# Reading a nanobody interface with ThiS, side chain by side chain

A lone arginine supplies the only positive charge in a patch of hydrophobic, polar and acidic residues on ThiS, a thiamine biosynthesis protein from Anaerolinea. That patch was the site for this series of nanobody designs. Nothing was measured at the bench: every structure and outcome here is a computed prediction.

Target sequence: MEKPTITIRLRDQKYTIQGASTVREALEILQIPPELFLVVRNGELLDGETPLNDGDFLQLVGAISGGSAK

Starting nanobody: EVQLVESGGGLVQPGRSLTLSCAASGFTVSDYIMGWYRQAPGKQRELVAAIGGTATQYADSVKGRFTISRDNAKNSIYLQMNSLRPEDTALYYCARIDIPPNSGPKLYWGQGTQVTVSS

The predicted pose of the binder on its target:
């Protein structure tokens, strides 16, 4: 049986992964610390337990924004 | 015009609580991913909490102590901050998080409200 294929975008990079059933599993496969990013699908914020389907396209939004206090 | 106005900051002792409010205008908060970020002196602005649709997410450092919520009738979001620590001292910003389909994310910020946790 074919495993689901997920596309993940982080800035200008795209990653294709297989075999992740949830958002948390997808981040684990990419070795991405989940606390560093928000995960978004079709404009909707997902949590780590959200199930994934074949063909899902996820976008990551960094939890750290630039800037310095002065 | 998109406008975000934070309020509710102040000086409090460790262990106390504060509630931050963010009134939004020019858009409907339930249509967007909204968040709270904070910036301490000499540090980068970091995510504290986000809410979108039915999901919420928190920074590990605030889980169990902070709660983000949304009131669609008031077009506002809130951050309930309990068990405050000196490390929570920062300028807190309300943010709208846009994910355009063909570009990276864009964030819109308010002016911030100061929270100071000190003895």
């Amino acid at each position: 049986m074919e495993k689901p294929t997920i596309t993940i975008r982080l800035r200008d990079q795209k990653y294709t992964i297989q075999g992740a059933s949830t958002v948390r599993e997808a981040l684990e496969i990419l070795q991405i610390p989940p606390e560093l990013f928000l995960v978004v699908r079709n404009g909707e914020l997902l949590d780590g337990e959200t199930p994934l389907n074949d063909g899902d396209f996820l976008q990551l939004v960094g939890a750290i924004s630039g800037g310095s206090a002065k | 015009e998109v406008q975000l106005v934070e309020s509710g900051g102040g000086l409090v002792q460790p262990g106390r609580s504060l509630t931050l409010s963010c009134a939004a205008s020019g858009f409907t908060v339930s249509d967007y991913i909204m968040g709270w970020y904070r910036q301490a002196p000499g540090k980068q602005r970091e995510l504290v909490a986000a809410i979108g649709g039915t999901a919420t997410q928190y920074a590990d450092s605030v889980k169990g102590r902070f709660t983000i919520s949304r009131d669609n009738a008031k077009n506002s979001i809130y951050l309930q901050m309990n068990s405050l620590r000196p490390e929570d001292t920062a300028l807190y910003y309300c943010a709208r998080i846009d994910i355009p389909p063909n570009s990276g994310p864009k964030l819109y910020w308010g002016q911030g409200t100061q929270v100071t946790v000190s003895s």

Each design was built on the best so far, called the baseline, and compared with it. Numbering is sequential along each chain and follows no antibody scheme.

## 1. I51V

In this binder, I51V was predicted to leave binding unchanged. Ile51, in CDR2, only grazed the target's Leu45, and the smaller valine did the same. The starting design remained the baseline.

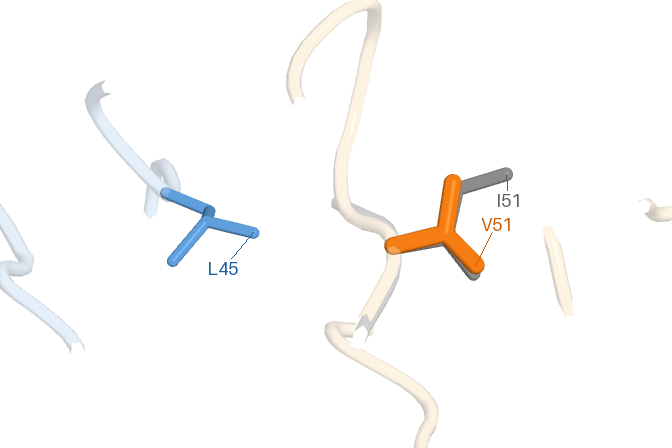
I51V beside target Leu45, with the old side chain in gray, the new one in orange and target residues in blue. Only one of the repeated predictions is pictured each time, with dashes for its possible hydrogen bonds; the description keeps to bonds found in a majority of the models.

## 2. I33Q

The I33Q variant probably bound the target worse, according to the prediction, and was dropped. Ile33, in CDR1, had rested against the target's Val40 and Leu45. The glutamine could not be placed reliably, but a polar amide is plausibly a poor partner for those hydrophobic side chains.

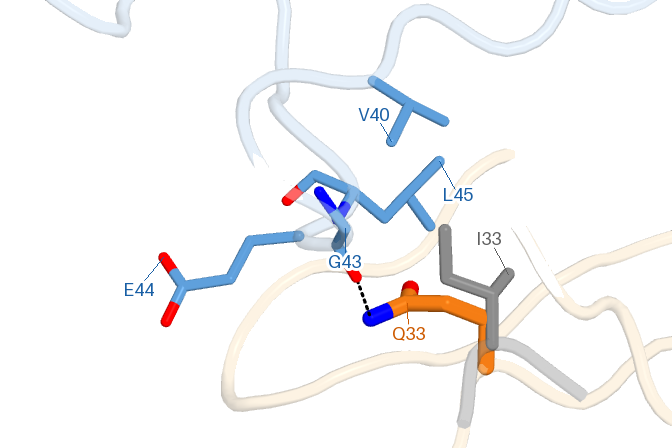
I33Q with target Val40, Gly43, Glu44 and Leu45.

## 3. S103Y

S103Y was expected to leave the nanobody just as able to bind, and was not kept. Serine and tyrosine alike only brushed the target's Arg9 and Gln59 from this CDR3 position, so the ring apparently found little to do.

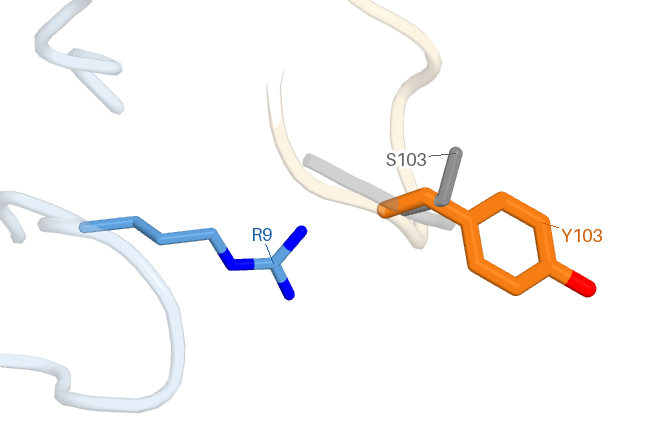
S103Y near target Arg9.

## 4. P101L

Relative to the baseline, P101L was computed to be neutral for binding. Pro101, in CDR3, had hardly reached the target's Arg9, whereas the leucine's backbone formed a hydrogen bond with it. That brought no evident advantage, and proline stayed.

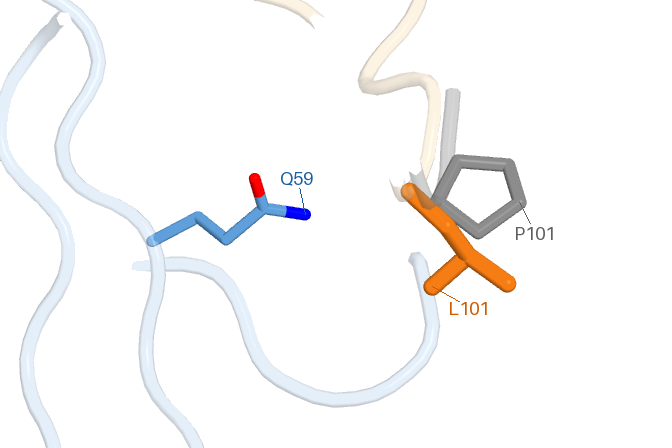
P101L with target Gln59.

## 5. A50I/G52F

In this binder, A50I/G52F reduced predicted binding and was set aside. In CDR2, Ala50 had sat against the target's Leu38, while Gly52 skimmed its Leu45. Neither replacement could be modelled with confidence. Crowding is a reasonable guess, though either substitution could have caused it.

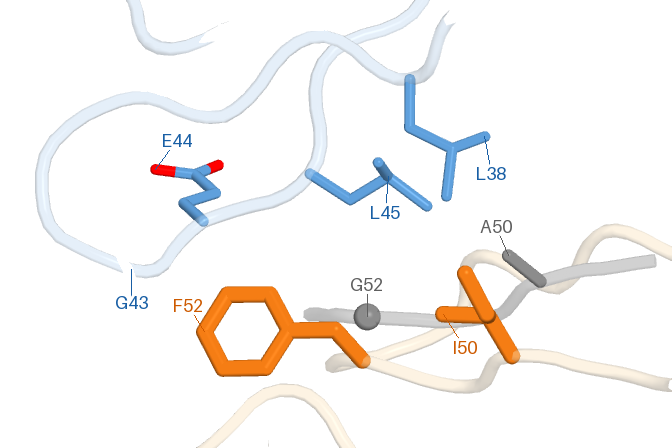
A50I/G52F with target Leu38, Gly43, Glu44 and Leu45.

## 6. I33L

The I33L variant was predicted to bind about equally well. Leucine kept the contact with target Leu45 but lost Val40, and the backbone of binder Ser103 gained a hydrogen bond to target Arg9. Set beside the glutamine result, this suggested that hydrophobicity mattered more here than exact shape. The baseline kept Ile33.

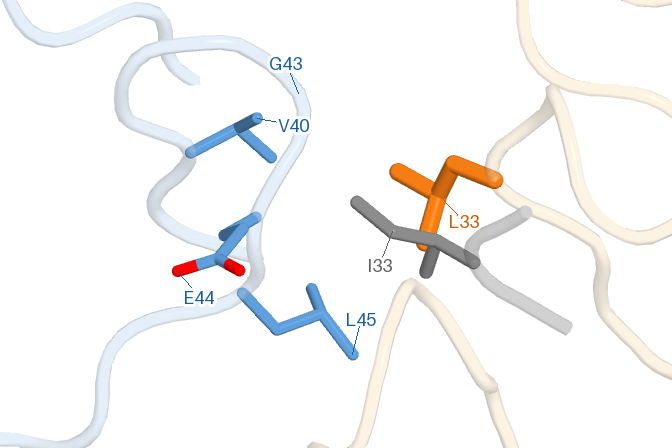
I33L with target Val40, Gly43, Glu44 and Leu45.

## 7. A55W

A55W was expected to leave the nanobody less able to bind, so alanine stayed. Ala55, in CDR2, had nestled against the target's Leu45. The tryptophan's position was uncertain, and its large ring may not have fitted beside that target loop.

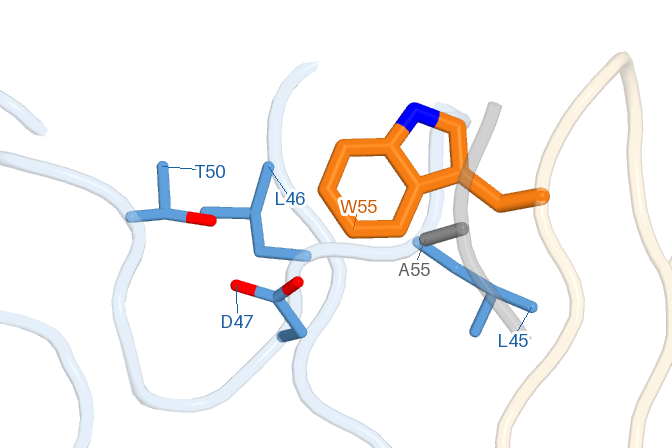
A55W with target Leu45, Leu46, Asp47 and Thr50.

## 8. G53R/Q57K

Relative to the baseline, G53R/Q57K was predicted to benefit binding. Both positions lie in CDR2. Gly53 had made no consistent contact, but Arg53 lay against the target's Glu44 and formed a salt bridge with it.

Gln57 had touched target Leu38 and hydrogen-bonded to the backbone of target Phe37. Lys57 preserved these interactions, adding a hydrogen bond to the target's Pro34 backbone and contact with its Glu35. Positive charge plausibly suited these acidic surroundings, although neither substitution was tested alone. Both entered the baseline.

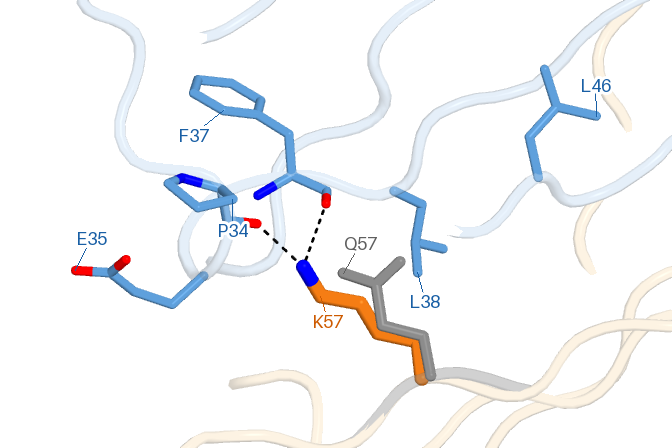
Q57K with target Pro34, Glu35, Phe37, Leu38 and Leu46.

## 9. I33R/A55F

In this binder, I33R/A55F sharply reduced predicted binding and was discarded. Ile33 had covered target Val40 and Leu45, and Ala55 had met target Leu45 and Leu46. Neither new side chain had a dependable placement. Charge against a hydrophobic patch and bulk in a tight spot would both echo earlier results, but their effects could not be separated.

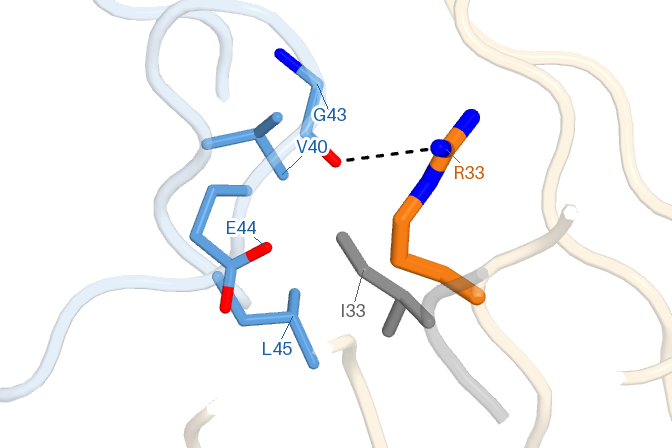
I33R with target Val40, Gly43, Glu44 and Leu45.

## 10. L107Y

The L107Y variant probably bound better, going by the prediction, and became the baseline. Leu107, in CDR3, had made only glancing contact with the target's Ala69. Tyrosine settled against target Ser65, and the binder's framework Tyr37 gained contact with that serine too. The broad ring may have helped seat this target loop against the nanobody.

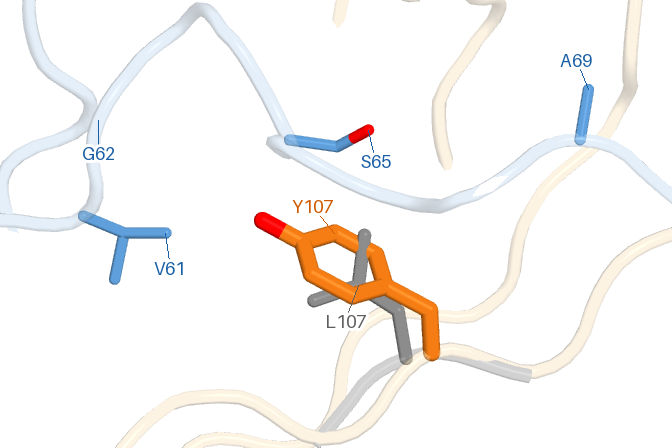
L107Y with target Val61, Gly62, Ser65 and Ala69.

## 11. G52R/P105D

G52R/P105D was expected to leave the nanobody far less able to bind, and was dropped. Arg52 pressed against target Leu45, which glycine had only grazed, and hydrogen-bonded to the backbone of target Gly43. In CDR3, Asp105 traded proline's contact with target Val61 for a salt bridge to target Arg9. The backbone of binder Pro100 also gained a hydrogen bond to that arginine, while binder Ala55 lost target Leu46.

The new polar contacts perhaps failed to repay the lost hydrophobic packing, though neither substitution could be singled out.

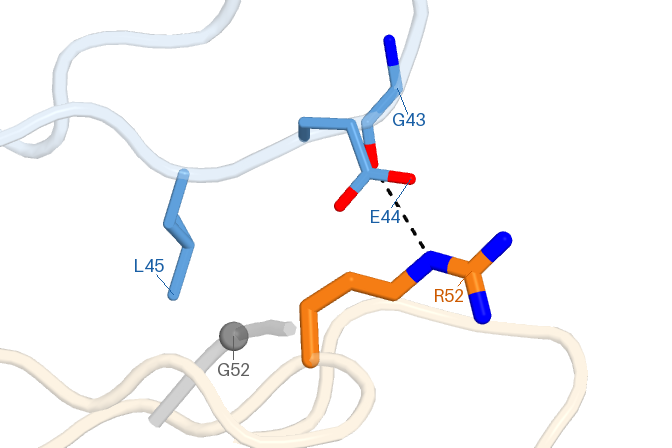
G52R with target Gly43, Glu44 and Leu45.

## 12. I51F/I99E

Relative to the baseline, I51F/I99E was computed to be detrimental to binding, and was not kept. Phe51, like isoleucine, scarcely met target Leu45. In CDR3, Glu99 retained isoleucine's contacts with target Val40, Gln59 and Val61 and added a backbone hydrogen bond to Gln59. Binder Ile33 also reached target Gly43.

However, the binder's Pro100 and Pro101 lost their backbone hydrogen bonds to target Gln59 and Arg9, respectively. A carboxylate between valines was a plausible cost, but Phe51 may have contributed.

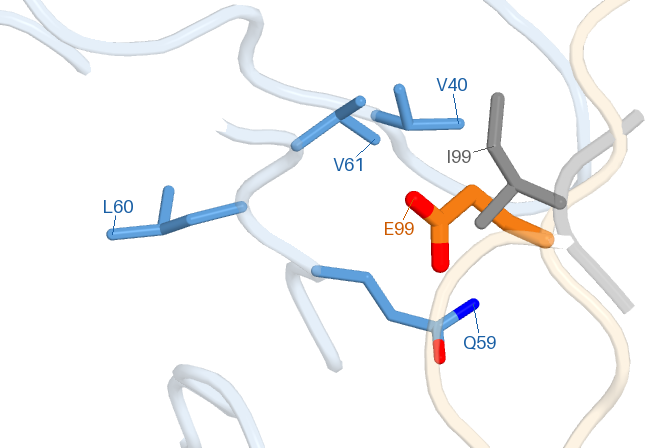
I99E with target Val40, Gln59, Leu60 and Val61.

## 13. N102Y

In this binder, N102Y did not appreciably alter predicted binding. Both asparagine and tyrosine stayed at the fringe of target Arg9, suggesting that this CDR3 side chain contributed little. The baseline stood.

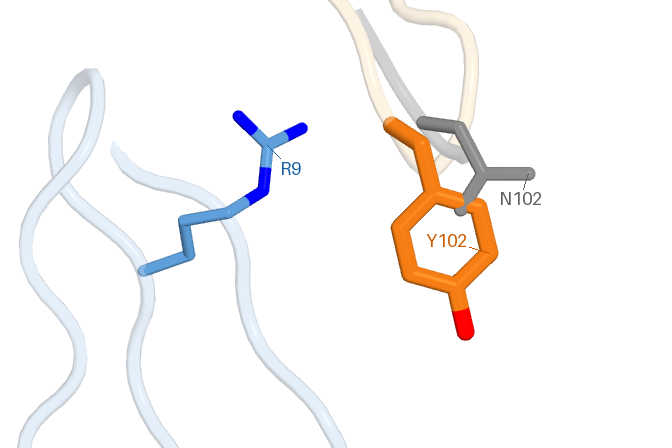
N102Y near target Arg9.

## 14. A50M/P100R

The A50M/P100R variant was predicted to bind far worse and was discarded. Met50 still touched target Leu38, and Arg100 kept proline's backbone hydrogen bond to target Gln59. The losses lay elsewhere: binder Tyr37 parted from target Ser65, and binder Ile99 from target Val61. Extra bulk at position 50, a looser CDR3 without its proline, or both may have shifted the fit.

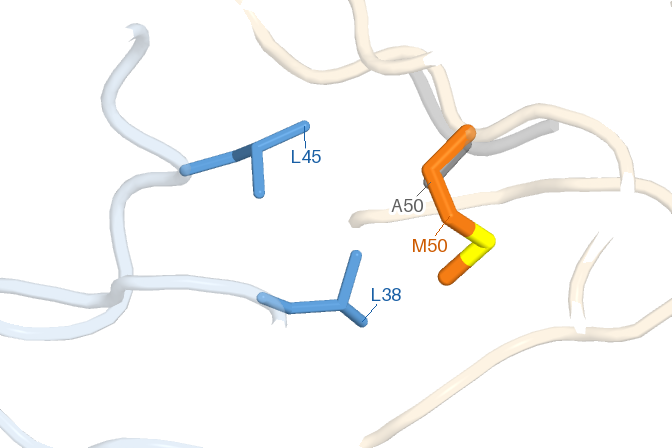
A50M with target Leu38 and Leu45.

## 15. Y107S

Y107S was expected to leave the nanobody much less able to bind. Tyrosine had leaned on target Ser65, whereas serine made no lasting contact. Since both carry a hydroxyl, the ring's size and reach seemed to be what counted. Tyr107 stayed.

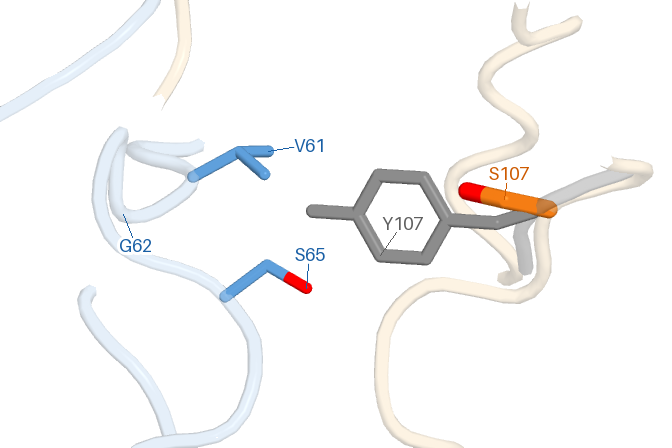
Y107S with target Val61, Gly62 and Ser65.

## 16. I99Y

Relative to the baseline, I99Y was predicted to be strongly detrimental to binding, and was dropped. Tyrosine held on to target Val40 and Val61 but lost Gln59, while binder Ile33 picked up target Glu44. The ring was probably too large to sit as isoleucine had.

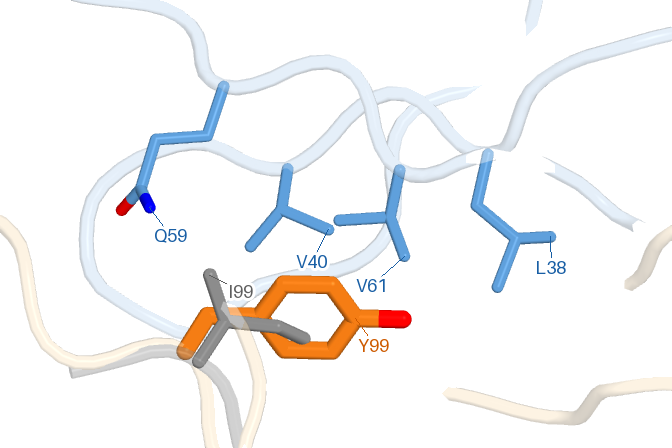
I99Y with target Leu38, Val40, Gln59 and Val61.

## 17. I99V

In this binder, I99V boosted predicted binding and was carried forward. Valine touched target Val40, Gln59 and Val61 just as isoleucine had, so the contacts alone did not explain the gain. A similarly branched side chain, one carbon smaller, may have fitted more comfortably.

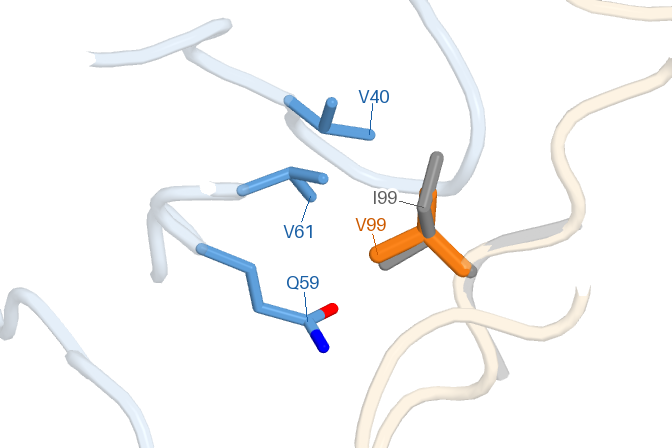
I99V with target Val40, Gln59 and Val61.

## What ThiS wants from a binder

The best design overall carried G53R/Q57K/I99V/L107Y. It was predicted to bind far better than the start, with a confidently modelled interface.

Final sequence: EVQLVESGGGLVQPGRSLTLSCAASGFTVSDYIMGWYRQAPGKQRELVAAIGRTATKYADSVKGRFTISRDNAKNSIYLQMNSLRPEDTALYYCARIDVPPNSGPKYYWGQGTQVTVSS

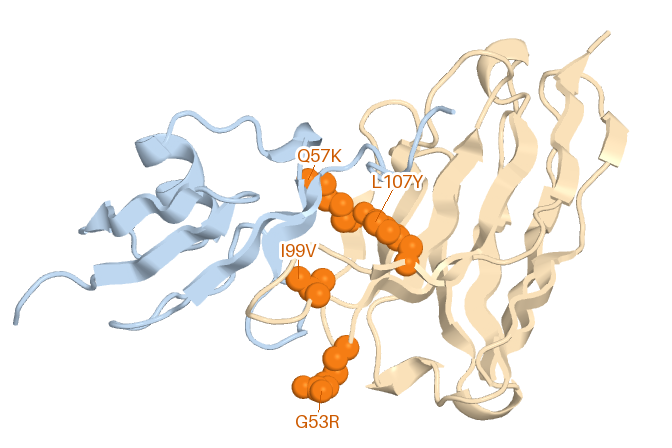
The final complex, with the target in pale blue, the binder in pale orange and side chains that differ from the start as orange spheres.

The predictions favored compact hydrophobic side chains over the target's Leu38, Val40, Leu45 and Val61. On the binder, that meant isoleucine or leucine at 33 and valine at 99, with Ala50, Ala55 and Pro105 retained. Near the target's Glu44 and Glu35, they favored the positively charged pair Arg53 and Lys57. Tyrosine was preferred at binder position 107, perhaps partly as a support: its own contact with target Ser65 was no longer evident in the final model, although that of binder Tyr37 persisted.

The binder's framework, never varied, held the target's Ala63 to Ser65 through packing by Tyr37, Gln44, Leu47 and Trp109 and backbone hydrogen bonds from Arg45 and Leu47. In CDR3, the backbones of Pro100 and Pro101 bonded to target Gln59 and Arg9. Single substitutions at binder positions 51 and 101 to 103 made little difference.

The predictions argued against glutamine at 33, large rings at 55 or 99, and serine at 107. Less certainly, because these substitutions came in pairs, they also disfavored bulk at 50 or 52 and charge at 33, 99, 100 or 105.